# Shaping a minibinder for a Marinobacter phospholipid transport protein

A lone histidine sits on a loop at this binding site, beside helices rich in leucine and serine. It belongs to our target, the phospholipid transport system transporter-binding protein from Marinobacter, possibly represented here by a single domain.

The target sequence: MALAAAATAEVIQDGPVLRVRGVLDVAGAMAVRASGEALIRAGSGPLTIDLGESPVAHSAALSLFLCWQRCAQSQQRPLNFVEVGESLRSLASLSGVDHYLSGFTAESH

The starting design, a helical minibinder of 83 residues: MNIDELVEALRALLQGFDKETQELILKGFRENAKKYEEKDREKLKKILRNMAEEFKSSLKYFDEETRKKYKKAAKILEKAIKE

Modelled complex:
Amino acid sequence: MALAAAATAEVIQDGPVLRVRGVLDVAGAMAVRASGEALIRAGSGPLTIDLGESPVAHSAALSLFLCWQRCAQSQQRPLNFVEVGESLRSLASLSGVDHYLSGFTAESH
Amino acid sequence: MNIDELVEALRALLQGFDKETQELILKGFRENAKKYEEKDREKLKKILRNMAEEFKSSLKYFDEETRKKYKKAAKILEKAIKE
């Protein structure tokens, strides 16, 4: 069980912020999908998804975030992503789904 | 550039989630890659290069099965950039 804590993805709510930790590969993303959806359903008002403690911008994570966005939209909760990695942002932009995911738009300087 | 090959490489990386979500991402990717190839090929190449580099830098976090998929995808992205 101790090894699972280091490798296992988790989502933790800190007030209006959902913090994602750990590796969001396919297994990690699937492991946290339902937990994130439950947290989104449990409250009201805007939520911020903070990806800064997840070191991997895995393409499976994009699918996860679209699922969370659909859940948030059904609950009329605005969802905003911060600390989005460049690779994941580029994939979202190239796939045309960045406009569904606030915080994924490429911010050119 | 072989856009169909790029799409299939990404399809392999999306397995594990529902097919509706996979097809949404892949359809958008195919459509936008075609547009950029016509309108701004250098921007498309930059995006693909950044993706390939991120995939390679991430390999250390992945199990062996996932690592193989990302290595293959990175090679396909790099091949497309050269075309």

Every structure and outcome here is computed by a model that predicts and rates the interface, and nothing is measured. Each step alters the current lead, the best design so far, and is judged against it. Changes are always in the binder.

## The second helix and the loop before it

What does F to Y at position 29 do? It is predicted to be damaging. The binder's F29, in its second helix, rests against the target's L94 and S95, while the tyrosine variant cannot be placed with confidence. The added hydroxyl may be hard to accommodate there, but no reliable contacts confirm that.

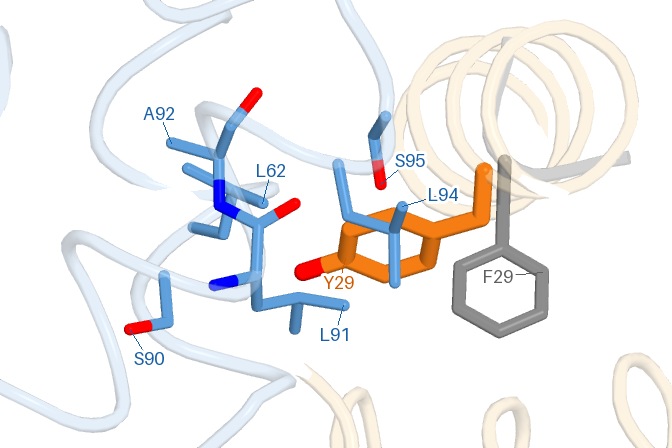
F to Y at position 29, laid onto the earlier design's pose near the target's L94 and S95, with the old side chain gray, the new one orange and target residues blue. In every panel, a dashed line is a polar contact in that particular model; only those that persist from model to model count as bonds in the text.

How does G to F at position 16 fare? The change is predicted to be advantageous. Glycine in this loop only grazes the target's V26 and M30, whereas phenylalanine settles against them, plausibly covering exposed hydrophobic surface. The binder also shifts, forming hydrogen bonds from its Y36 to the target's S93 and from its E54 to the backbone of the target's S59. This variant becomes the current lead.

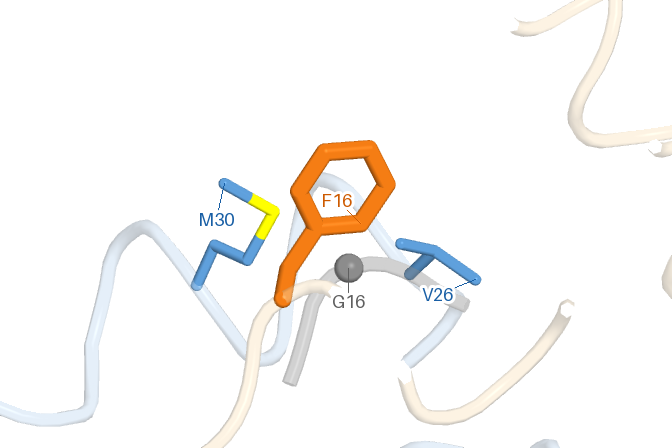
G to F at position 16, with the target's V26 and M30.

## Around the target's H58 and V26

What about S to P at position 57? This is predicted to be tolerated. The serine, in the third helix, just brushes the target's H58, and proline makes no lasting contact. As the binder repositions, its F16 leaves the target's V26 and M30 while its D18 hydrogen bonds to the target's S63. Gains and losses may cancel, and the serine stays.

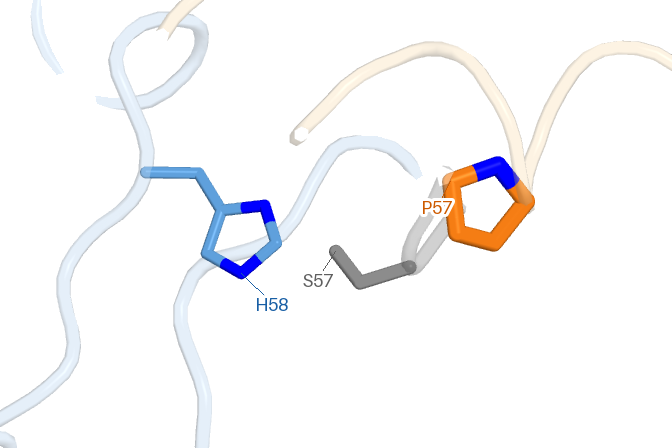
S to P at position 57, with the target's H58.

Does Y to F at position 70 matter? It too is predicted to be tolerated, and is not kept. In the current lead, this fourth-helix tyrosine hardly reaches the target's V26. Phenylalanine makes fuller contact without a net benefit, which suggests the hydroxyl is dispensable in this pose.

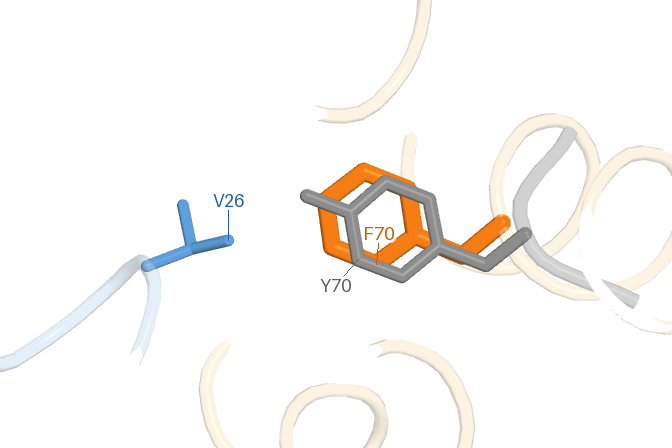
Y to F at position 70, with the target's V26.

What happens with E to N at position 20 plus F to Y at position 62? The pair is predicted to be damaging. The binder's E20, in the second helix, forms a salt bridge with the target's R70 that neutral asparagine cannot keep. In the loop at 62, hydrophobic contact with the target's V26 gives way to a hydrogen bond to its D25. Either change could be responsible.

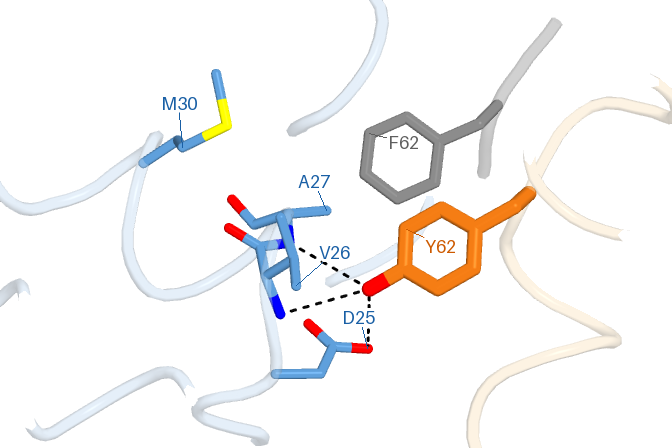
F to Y at position 62, with the target's D25, V26, A27 and M30.

## Facing the target's L62 to L66

How does the design take I to T at position 25? The change is predicted to be severely damaging. The binder's I25, in the second helix, nestles against the target's L62, S63 and L66. With threonine the model finds no trustworthy arrangement, perhaps because a smaller, polar side chain suits this leucine-lined patch poorly.

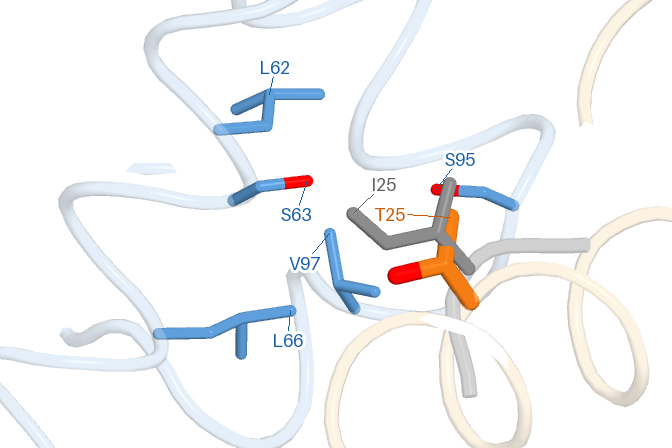
I to T at position 25, with the target's L62, S63 and L66.

And F to I at position 17? That is predicted to be damaging. From its loop, the phenylalanine spans the target's A29, R33, S63 and L64, and isoleucine retains only S63. The binder's I25 also loses the target's L62. Hydrophobicity alone seems insufficient here without the reach of the ring.

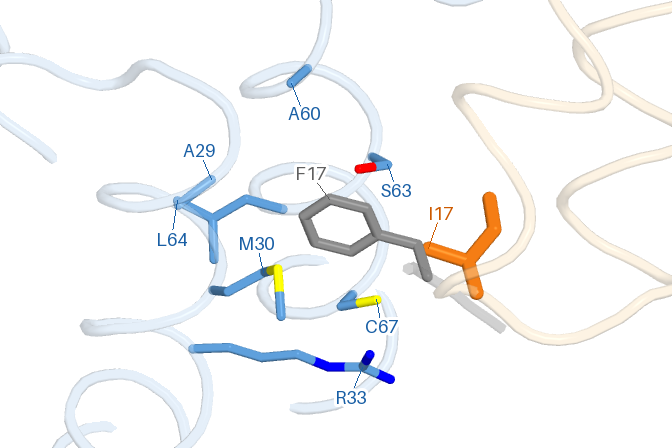
F to I at position 17, with the target's A29, R33, S63 and L64.

## Along the third helix

What comes of K to N at position 46 with N to Y at position 50? Together they are predicted to be damaging. The binder's K46 gives up a salt bridge with the target's E86. Position 50, formerly just skimming the target's S87, now lays a ring against its L91, while the binder's L24 and I25 lose some packing. The new contact apparently fails to offset the losses, though neither change can be blamed alone.

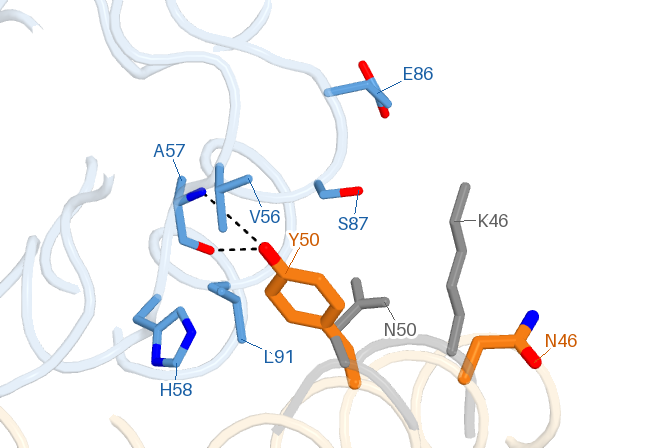
K to N at position 46 and N to Y at position 50, with the target's E86, S87 and L91.

What is the effect of I to A at position 47? Here it is predicted to be tolerated. Isoleucine lies against the target's S90 and L94, while alanine scarcely reaches L94. The binder's F29 picks up the target's L91 and S95, which may compensate. The current lead keeps its isoleucine.

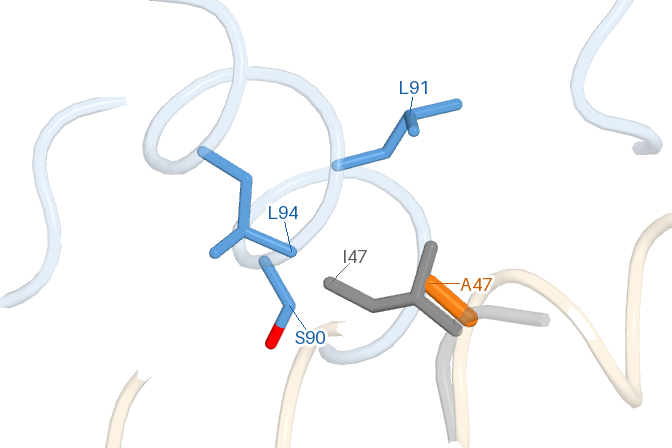
I to A at position 47, with the target's S90, L91 and L94.

Where does E to N at position 54 leave the design? This step is predicted to be damaging. The binder's E54 sits against the target's H58 and S59, hydrogen bonding to the serine's backbone and side chain. Asparagine keeps only the contact with H58, probably because it is too short to make those bonds.

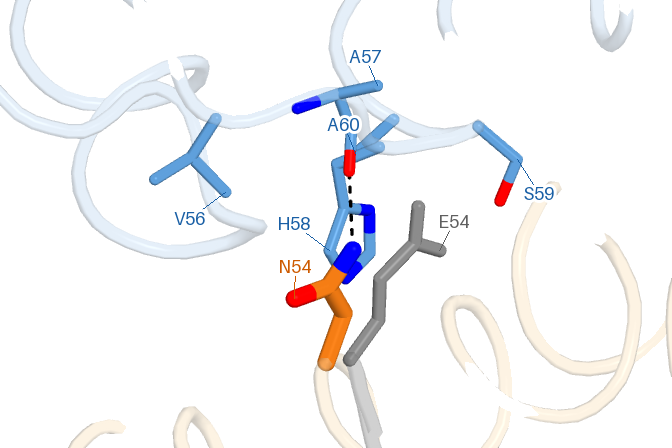
E to N at position 54, with the target's H58 and S59.

## Between the target's S59 and R70

How about T to I at position 21? The model predicts it to be advantageous. This second-helix threonine touches the target's S63 and L66 and hydrogen bonds to its R70. Isoleucine gives up that bond but leans on the same residues, and the binder's D18 gains a salt bridge with the target's R33. A larger nonpolar side chain may better suit the leucine and the arginine's hydrocarbon stem. The change joins F16 in the current lead.

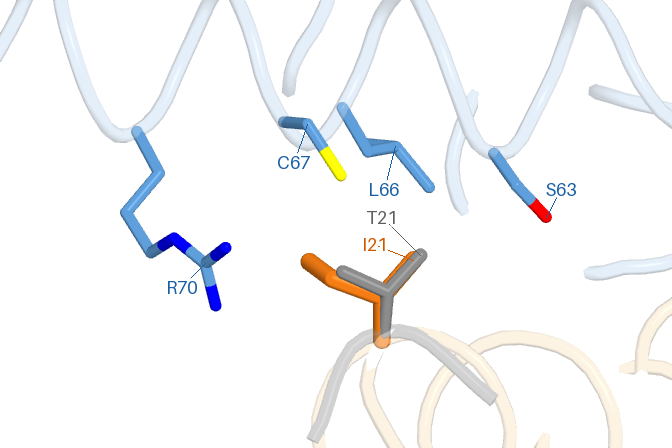
T to I at position 21, with the target's S63, L66 and R70.

What follows from I to H at position 25 with E to T at position 54? The combination is predicted to be highly damaging. Histidine hydrogen bonds to the target's S63 and touches its L62 and S95, but loses L66. Threonine bonds to the target's H58 and lets go of S59. The effects cannot be separated, but they echo the earlier results with a polar residue at 25 and a short one at 54.

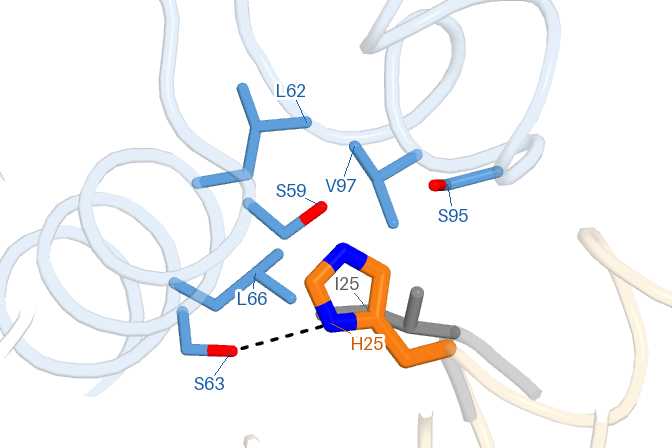
I to H at position 25, with the target's L62, S63, L66 and S95.

What do D to P at position 18 and E to Q at position 54 do together? They are predicted to be tolerated, and the current lead stands. In the loop, the binder's D18 trades salt bridges with the target's R33 and R70 for proline contacts with R33 and C67. Glutamine, as long as glutamate, preserves the hydrogen bonds to the target's S59, although one change could be masking the other's effect.

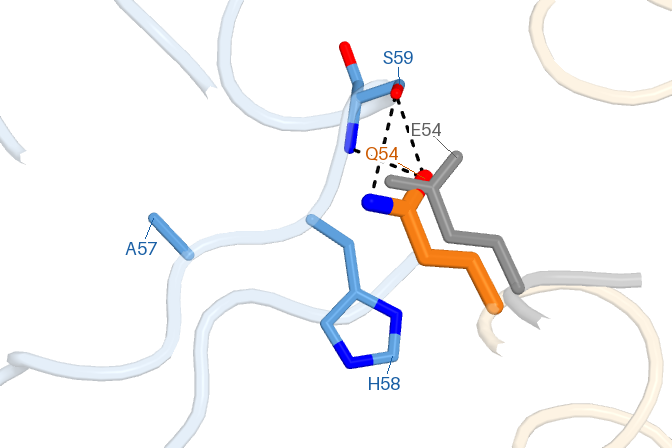
E to Q at position 54, with the target's H58 and S59.

And D to P at position 18 with E to K at position 38? This pairing is predicted to be strongly advantageous, and both changes enter the current lead. Proline again meets the target's R33 and C67 and may stiffen the loop, while the binder's Y61 gains the target's A7. Position 38, in the second helix, has no stable target contact before or after. The contacts do not explain why this pair so outperforms the previous one, and neither change earns the credit alone.

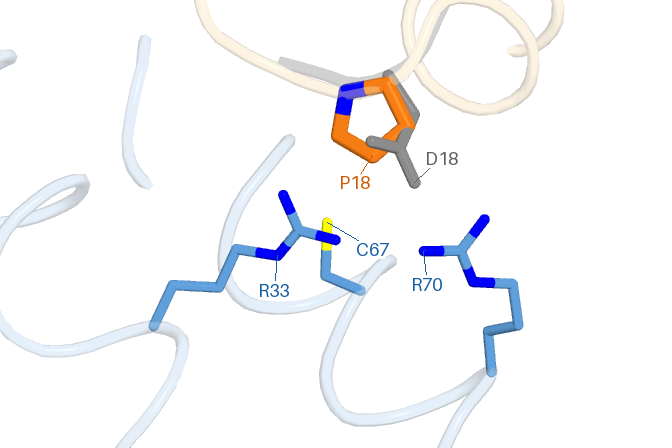
D to P at position 18, with the target's R33, C67 and R70.

## The target's V26 and L94 patches

What does F to Q at position 16 bring? It is predicted to be very damaging. Glutamine still touches the target's M30 but loses V26, and the binder's Y61 loses the target's A7 and D25. As with glycine, the likely shortcoming is too little hydrophobic surface.

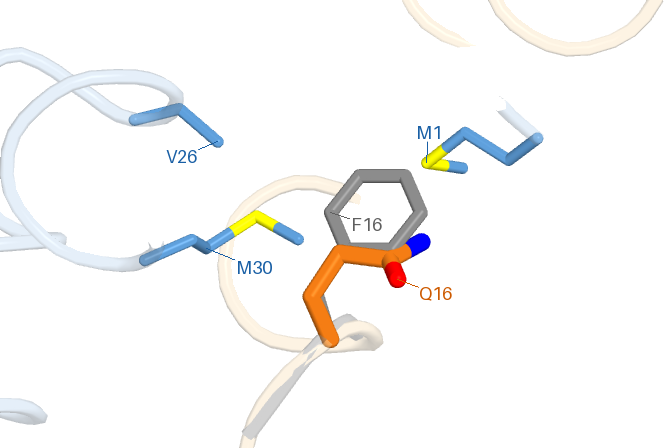
F to Q at position 16, with the target's V26 and M30.

How does I to A at position 47 fare in the current lead? This time it is predicted to be severely damaging. Isoleucine now contacts the target's L91 as well as S90 and L94, while alanine only skims the leucines. The binder's Y36 again loses its bond to the target's S93, and its F16 slips off V26. The interface may have come to depend more on I47, so a change tolerated in one design needs retesting in another.

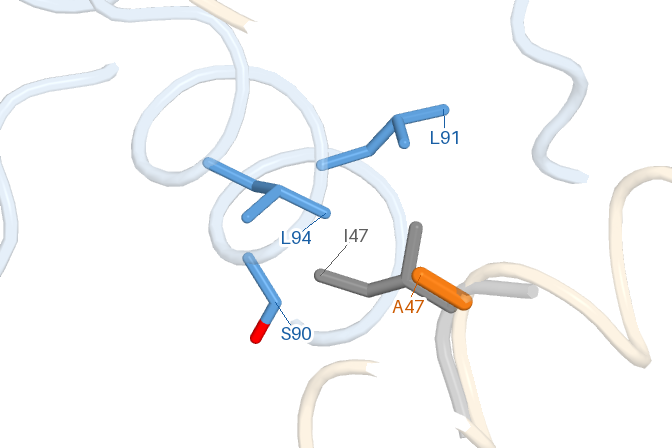
I to A at position 47, with the target's S90, L91 and L94.

## What this target wants

The best design overall carries G to F at position 16, D to P at position 18, T to I at position 21 and E to K at position 38. It is predicted to be far better than the start, with a confidently modelled interface.

Its sequence: MNIDELVEALRALLQFFPKEIQELILKGFRENAKKYEKKDREKLKKILRNMAEEFKSSLKYFDEETRKKYKKAAKILEKAIKE

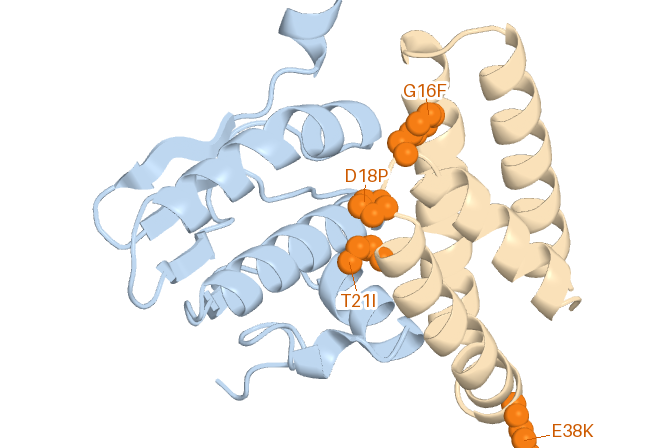
The final complex, with the target pale blue, the binder pale orange and side chains that differ from the start as orange spheres.

The predictions favor broad hydrophobic coverage. The binder's F16 and F17 supply aromatic rings for the target's V26, M30 and L64. Its I21 and I25 suit the stretch from the target's L62 to L66, while its F29 and I47 cover the target's L94. Among polar contacts, the predictions favor a side chain at 54 long enough to hydrogen bond to the target's S59, as glutamate and glutamine do. P18 and K38 are supported only as a pair.

The predictions argue against polar replacements at 16 and 25, tyrosine at 29, isoleucine at 17, a shorter side chain at 54 and, in the final design, alanine at 47. They also suggest caution with the binder's E20 and K46, whose salt bridges were removed only in paired changes that fared worse.